Target, a bacterial DUF6985 domain-containing protein: MFGLFETEDFKHPTLGVFRWVRGCWRGEMALPNGSVVPLIIGGTRKGPDHAALRHAENFGPDLKSVEAQLMHELFEHYEPYAEAARQGEIEASGFPQVHNGSEALGMAEVEAVVVVELDRALATEVCYRVPWDEEHTLGARFRGRNWVELCGSTLVP

Starting design, a 65-residue minibinder: SEERERQVRAIYRRASRYAGILLGKDDREVRRNGRPEGLSAEESEALFEEAFRPAFERDMRELDA

The predicted pose of the binder on its target:
Amino acid sequence: MFGLFETEDFKHPTLGVFRWVRGCWRGEMALPNGSVVPLIIGGTRKGPDHAALRHAENFGPDLKSVEAQLMHELFEHYEPYAEAARQGEIEASGFPQVHNGSEALGMAEVEAVVVVELDRALATEVCYRVPWDEEHTLGARFRGRNWVELCGSTLVP
Amino acid sequence: SEERERQVRAIYRRASRYAGILLGKDDREVRRNGRPEGLSAEESEALFEEAFRPAFERDMRELDA
């Protein structure tokens, strides 16, 4: 079966090389902080979705345009965890102290960037790990420069 | 007013998330302690309400103070 069913790598001039793995085109994205994370793009075996590639190319400006909402949503996500810690329902020792959305975003770590179809339209999802919830990876979703939601789960396995 | 409605929705969302955190904690504990299926739907609903109501009412009192 080798060779006959292997999908050729896709090379993009600025986004780099993608492989067709588990139903998606998978490559890498360099973040402004110098770290490199998985970049997962929807499409078919014939290639990545052209619109998804354009969204990935615009990732930096698009994320910046929704940053204020992202900060707000991350802090709102944090607040109930902080309340649970204050009430003794979860461990308070070593619990992260976050005072605003800027700090919440500063503590969030990107695990992946995903550009796939959601509800019949393309969405970009930034997968965040946060120190106040080590059990879940959060999906911050937007469509171009329009905020969608912060979800407690992520789109792609 | 529209501002109050926004504030109440925010309080509702926070209380719901708080209740969800506590429910998730209890469900994981039950699974670790020999009930691999976790909490029943009835247990989940009861525990969610038990956590939700005090959190929601506390924040509502603070809003109306």
């Amino acid at each position: 079966m080798f060779g006959l069913f292997e999908t050729e790598d896709f090379k993009h001039p600025t986004l780099g090389v993608f492989r067709w793995v588990r139903g998606c085109w998978r490559g890498e994205m360099a973040l402004p902080n110098g770290s490199v994370v998985p970049l997962i793009i929807g499409g078919t075996r014939k290639g990545p979705d052209h619109a998804a590639l354009r969204h990935a190319e615009n990732f930096g400006p698009d994320l910046k345009s929704v940053e204020a909402q992202l900060m707000h949503e991350l802090f709102e996500h944090y607040e109930p965890y902080a309340e649970a810690a204050r009430q003794g329902e979860i461990e308070a020792s070593g619990f992260p102290q976050v005072h605003n959305g800027s700090e919440a975003l500063g503590m969030a770590e990107v695990e992946a960037v995903v550009v796939v179809e959601l509800d019949r339209a393309l969405a970009t999802e930034v997968c965040y790990r946060v120190p106040w919830d080590e059990e879940h990876t959060l999906g911050a979703r937007f469509r171009g420069r329009n905020w969608v939601e912060l979800c407690g789960s992520t789109l792609v396995p | 007013s529209e501002e109050r409605e926004r504030q109440v929705r925010a309080i509702y969302r926070r209380a719901s998330r708080y209740a969800g955190i506590l429910l998730g904690k209890d469900d994981r504990e039950v699974r670790r302690n020999g009930r691999p299926e976790g909490l029943s739907a009835e247990e989940s609903e009861a525990l969610f309400e038990e956590a939700f109501r005090p959190a929601f009412e506390r924040d509502m009192r603070e809003l109306d103070a």

The site centers on a helical stretch of the target, from E76 to Q87, and the loop that follows it. It is an acidic surface, with glutamates surrounding a less polar patch formed by P80, Y81 and A84. All structures and outcomes here are computed rather than measured, with each sequence change judged by how a predictive model rates the interface.

The binder presents mainly its first helix. Its R13 forms salt bridges with target E73 and E76, while R17 hydrogen-bonds to the backbone of E76 and lies against H77 and P80. Further along the binder, Y18 rests on target E83 and A84, I21 on P80 and Y81, and L22 and K25 on E89, with K25 also making a salt bridge there. From the second helix, R58 pairs with target E83.

## Mutant 1: R14V+R17Q

R14V+R17Q comes out far behind the starting design in the prediction. Binder R14 only grazes target E79 and P80, whereas R17 has its backbone hydrogen bond to E76 and its packing against H77 and P80. The model cannot place the mutant with confidence, so there are no new contacts to compare. Losing two positive charges opposite an acidic surface is a plausible cause, but the blame cannot be divided between them.

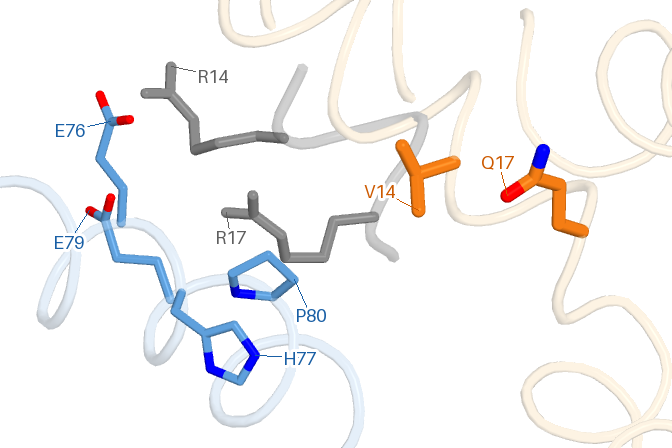
R14V+R17Q laid onto the earlier pose near E76, H77, E79 and P80, with old side chains in gray, new ones in orange and target residues in blue. Only one of the repeated predictions is pictured each time, with dashes for its possible hydrogen bonds; the description keeps to bonds found in a majority of the models.

## Mutant 2: R14W

The calculation strongly disfavors R14W, and no reliable pose emerges. The light contact between binder R14 and target E79 and P80 hardly explains so large a loss. Arginine may be supplying longer-range attraction to the glutamates, or the rigid indole may be too bulky here. A residue that makes little contact is not necessarily free to change.

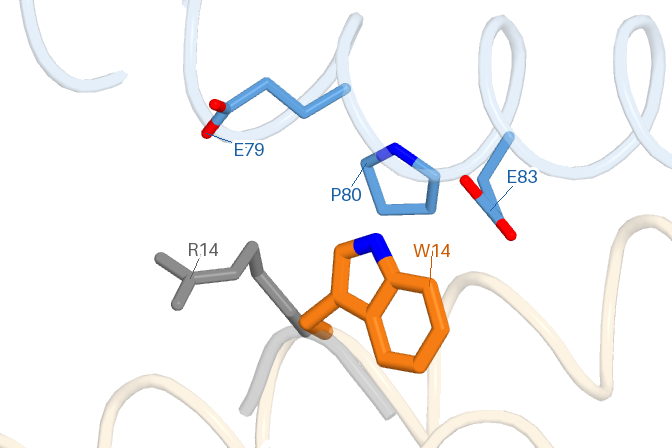
R14W overlaid on the earlier pose, beside target E79, P80 and E83.

## Mutant 3: Y18R

Y18R ranks worse than the starting design. The binder's tyrosine lies on target E83 and A84, while the arginine version has no dependable placement. Extra positive charge might seem attractive next to E83, but the result suggests that a flat ring covering this part of the helix is worth more.

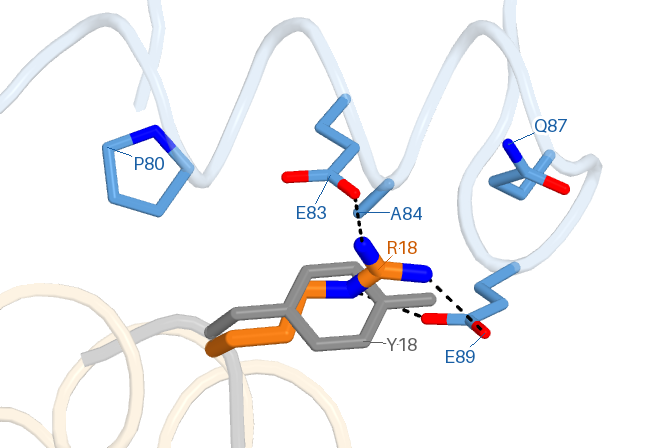
Y18R with target P80, E83, A84, Q87 and E89.

## Mutant 4: R14V+Y18L

Together, R14V+Y18L are predicted to be very damaging. The binder gives up both the arginine near target E79 and the ring on E83 and A84, and the model no longer settles on a complex. Leucine keeps position 18 hydrophobic but lacks tyrosine's broad face. Since another replacement at each position has already done harm alone, either substitution could be responsible.

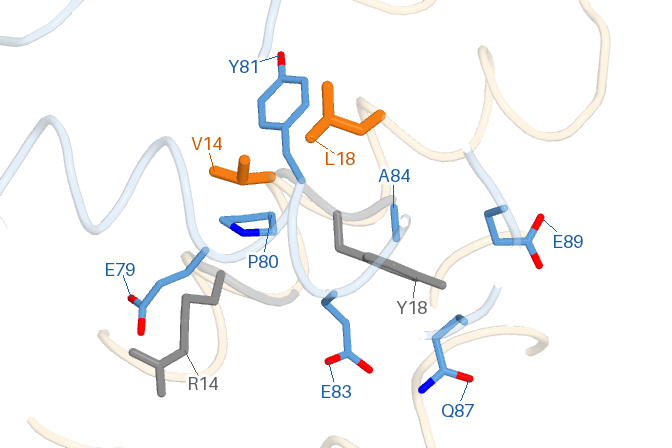
R14V+Y18L placed on the earlier pose, with target E79, P80, Y81, E83, A84, Q87 and E89.

## Mutant 5: R17L+L22K

R17L+L22K underperforms badly in silico. Leucine cannot make the side-chain hydrogen bond that binder R17 offers to the backbone of target E76. Lysine at 22 could in principle pair with target E89, which L22 packs against, but the pose is too uncertain to show any such gain. The separate effects are unknown.

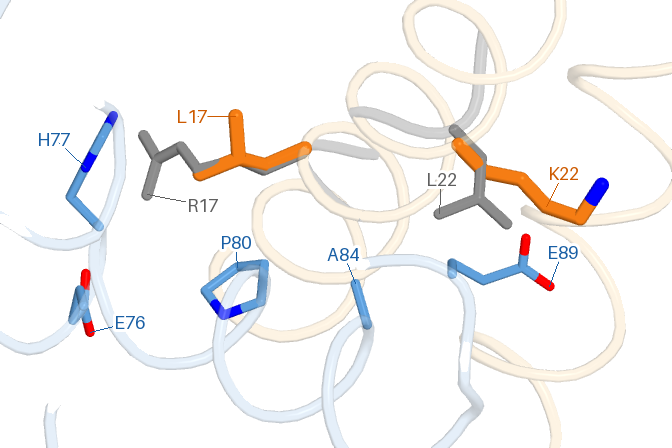
R17L+L22K near target E76, H77, P80, A84 and E89.

## Mutant 6: R13Y

With R13Y, the design ranks far worse. Binder R13 forms salt bridges with target E73 and E76, and a neutral tyrosine cannot replace that charge pairing. This single substitution leaves the binder without a convincing placement, which suggests that the arginine anchors this end of the interface.

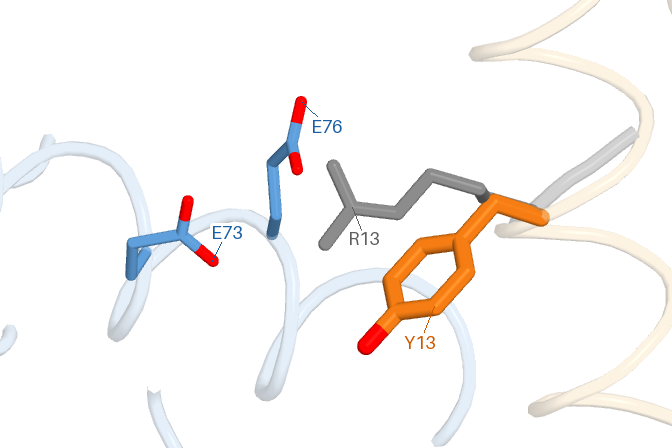
R13Y superimposed on the earlier pose, next to target E73 and E76.

## Mutant 7: Y12R+D64N

Y12R+D64N comes out ahead in the prediction and becomes the best design so far. Neither binder position, 12 in the first helix or 64 at the end of the second, touches the target consistently before or after. What appears instead is a salt bridge between binder R14 and target E79.

One substitution adds a positive charge and the other removes a negative one, so both may make the binder a better electrostatic match for the site. Neither can be credited alone, and both are carried forward.

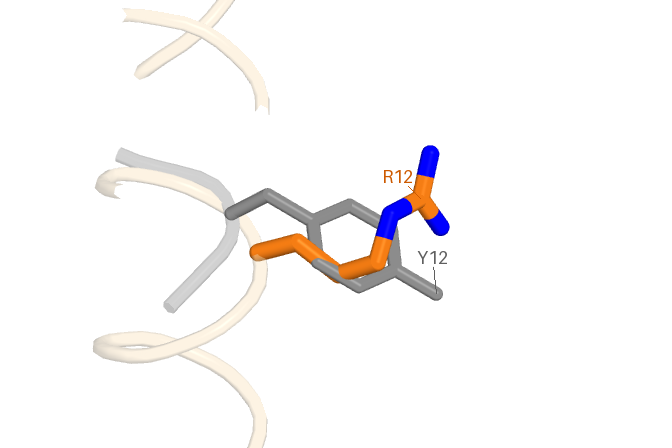
Y12R, with no target residue close enough to draw.

## Mutant 8: R17V

R17V falls behind the best design so far in the prediction. Valine at binder position 17 keeps contact with target P80 and picks up Y81, but loses the packing on H77 and the hydrogen bond to the E76 backbone. Elsewhere, binder R28 gains a salt bridge with target E135. A small hydrophobic side chain can apparently sit on this patch, though in this background the gains seem not to cover the losses. R17 stays.

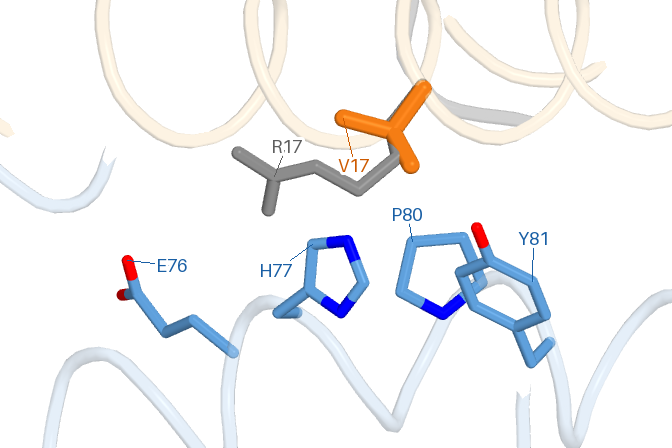
R17V opposite target E76, H77, P80 and Y81.

## Mutant 9: R14T+R28N

The pair R14T+R28N is heavily disfavored by the calculation. In the best design so far, binder R14 packs against target E79 and forms a salt bridge with it, despite the like charge of target R86 nearby. Binder R28 rests against target E135. Both replacements are shorter and neutral, and the predicted pose becomes unreliable. This fits the earlier losses at position 14, although R28N may contribute too.

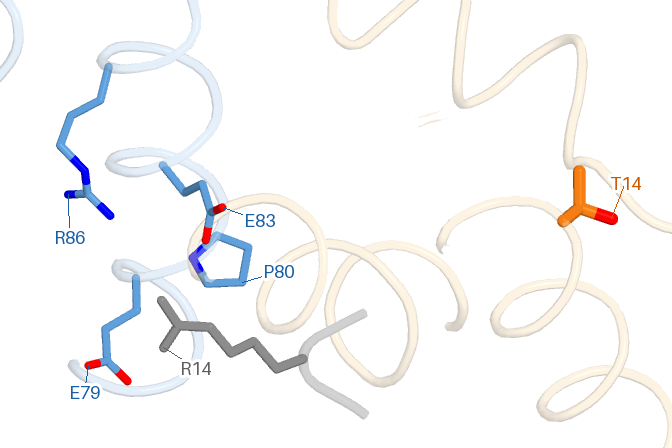
R14T laid over the earlier pose, with target E79, P80, E83 and R86.

## Mutant 10: R13V+Y18L

R13V+Y18L ranks far below the best design so far. Valine cannot keep binder R13's salt bridge with target E76, and leucine replaces a ring that now spans target P80, E83 and A84. The model finds no trustworthy arrangement. Y18L has appeared only alongside the loss of an arginine, so its own cost remains unknown.

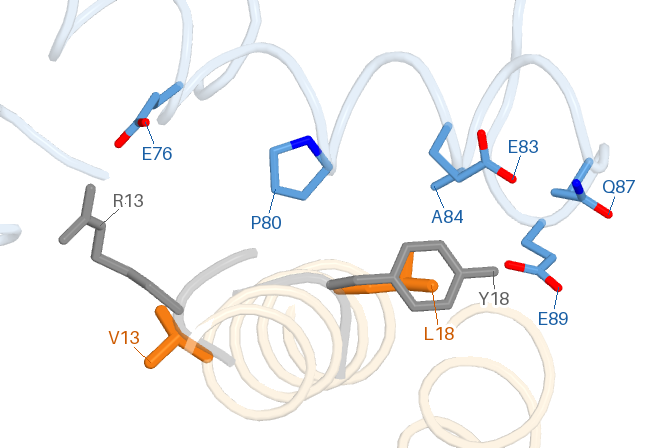
R13V+Y18L with target E76, P80, E83, A84, Q87 and E89.

## Mutant 11: R17V+D59Y

R17V+D59Y is predicted to be advantageous, and this mutant takes over as the best design so far. Binder V17 again gives up the hydrogen bond to target E76, but here it packs on H77, P80 and Y81. In the second helix, D59 has no consistent target contact, whereas Y59 lies against target E83 and hydrogen-bonds to it. Binder I21 also extends its packing to target A84.

Mutant 8 differs from this one only at position 59, so D59Y is what turns a loss into a gain when V17 is present. The likely reason is that it exchanges a negative charge near E83 for a hydrogen-bond donor with a packing surface. Y59 is never tested with R17, so valine's own benefit is unproven. Both substitutions are kept.

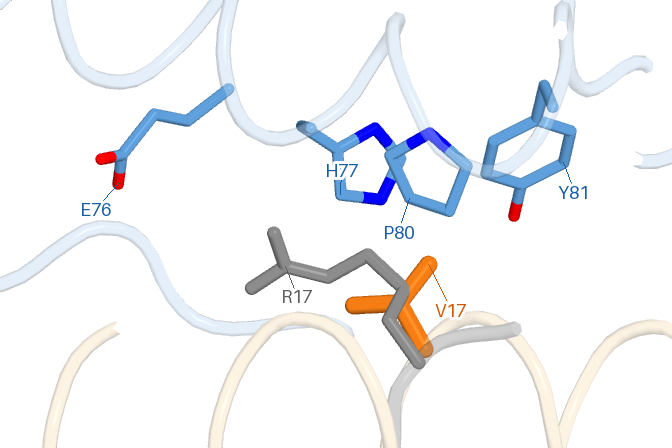
R17V beside target E76, H77, P80 and Y81.

## Mutant 12: D26E

D26E outperforms its parent in silico and is carried forward. Neither residue at this position in the binder's first helix makes steady contact with the target, and the charge is unchanged, so the contacts do not explain the gain. Glutamate generally suits a helix better than aspartate does, which might help.

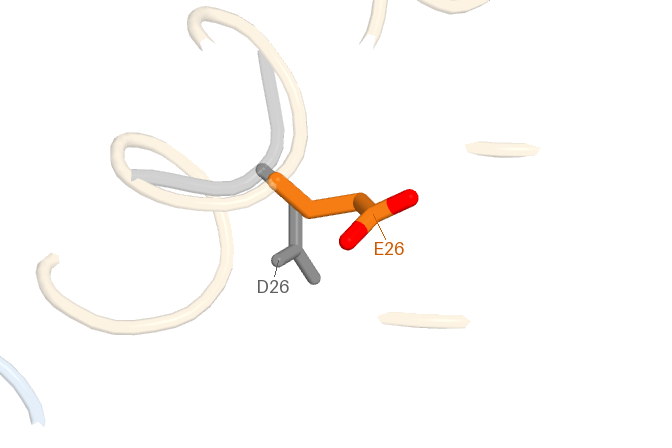
D26E, which has no target residue near enough to be shown.

## Mutant 13: V17R+Y59D

Reverting two positions with V17R+Y59D ranks far worse than the best design so far. Binder R17 packs on target H77 and P80 in place of valine's P80 and Y81, without recovering its hydrogen bond to E76. D59 loses tyrosine's hydrogen bond and packing with target E83. Two other contacts also disappear: a salt bridge that binder R14 has by now formed with E83, and the packing of binder I21 on A84. V17 and Y59, taken together, seem to help seat their neighbors, and they stay.

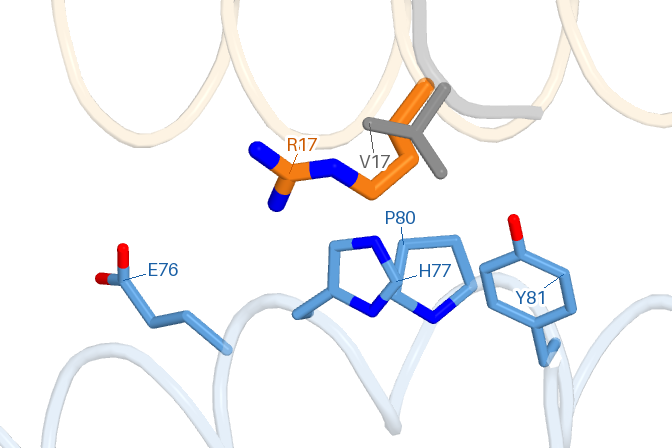
V17R with target E76, H77, P80 and Y81.

## Mutant 14: Y18W+I21M

The prediction puts Y18W+I21M a long way behind. Binder W18 covers the same target residues as tyrosine, namely P80, E83 and A84, while M21 keeps Y81 and A84 but loses isoleucine's contact with P80. Binder V17 gains target H77, but L22 and K25 both stop packing on target E89.

A larger ring or a longer, more flexible side chain may shift the helix away from the target loop. Which substitution does the damage is unresolved, but keeping both positions hydrophobic is not enough in this model.

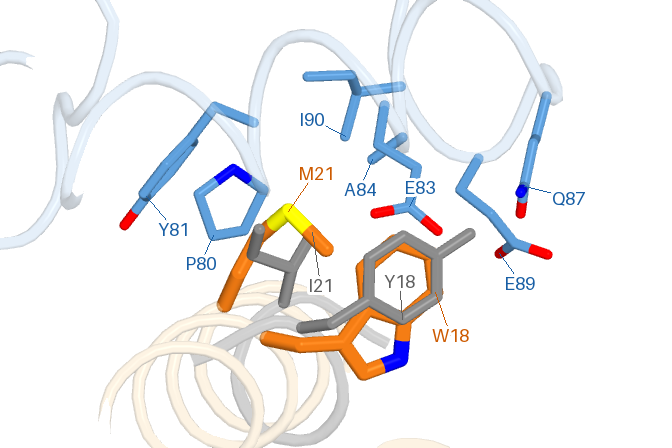
Y18W+I21M among target P80, Y81, E83, A84, Q87, E89 and I90.

## Mutant 15: A65Q

A65Q is predicted to be tolerated, ranking about level with the best design so far. This is the binder's C-terminal residue, and neither alanine nor glutamine engages the target consistently. With nothing gained, A65 stays.

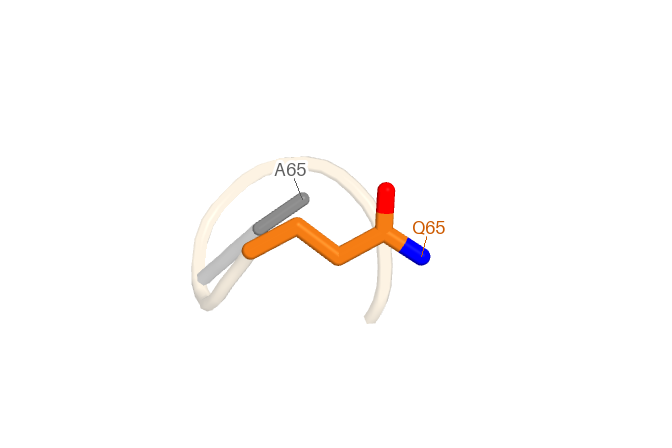
A65Q, with no target residue within drawing range.

## Mutant 16: R58K+A65Q

R58K+A65Q leaves the ranking essentially unchanged. Lysine at binder position 58 preserves the salt bridge with target E83, and Q65 again has no steady contact. Since A65Q is neutral alone, position 58 appears to accept either basic side chain. Neither substitution is adopted.

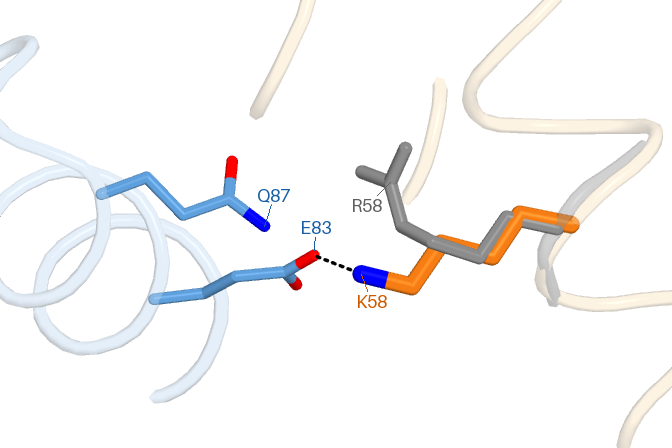
R58K near target E83 and Q87.

## Mutant 17: R9E+R58K

The calculation neither favors nor disfavors R9E+R58K. Binder K58 again pairs with target E83, and binder I21 picks up a contact with target I90. Position 9, in the first helix, has no consistent target contact with either residue. That a charge reversal is tolerated here tempers the electrostatic reading of mutant 7, since where a charge sits probably matters more than the total. The mutant is not carried forward.

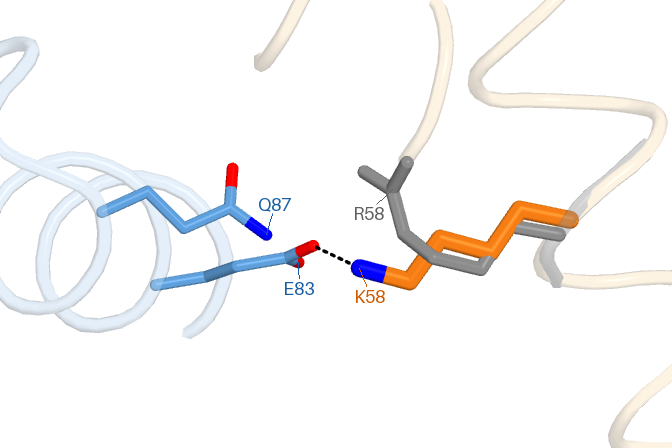
R58K, from the R9E+R58K mutant, with target E83 and Q87.

The best design overall is mutant 12, which carries Y12R+R17V+D26E+D59Y+D64N. It ranks far better than the start and has a confidently predicted interface.

Final sequence: SEERERQVRAIRRRASVYAGILLGKEDREVRRNGRPEGLSAEESEALFEEAFRPAFERYMRELNA

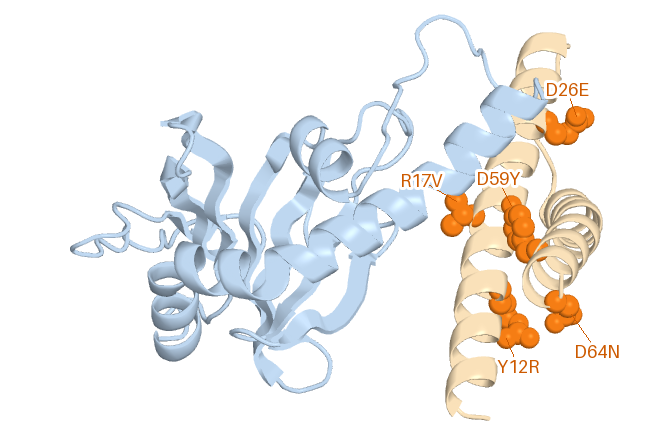
The whole final complex, with the target in pale blue, the binder in pale orange and side chains that differ from the start as orange spheres.

For this target, the predictions favor a helix that lays a snug hydrophobic face on P80, Y81 and A84. Binder V17, Y18 and I21 provide it, with valine favored only in the company of Y59. That tyrosine packs on target E83 and hydrogen-bonds to it from the second helix.

Around this core, the predictions favor basic side chains facing the glutamates: binder R13 for target E76, R14 for E79 and E83, and arginine or lysine at 58 for E83. The final model also pairs binder R28 with target E135 and sets L22 and K25 against E89, though these positions are never varied alone.

The changes to avoid, by the same calculations, are neutral replacements for R13 or R14, arginine in place of Y18, the W18 and M21 combination, and aspartate at 59 alongside V17. Positions 9 and 65 look permissive, while the gains from D26E and Y12R+D64N suggest that residues outside the contact surface are also worth exploring.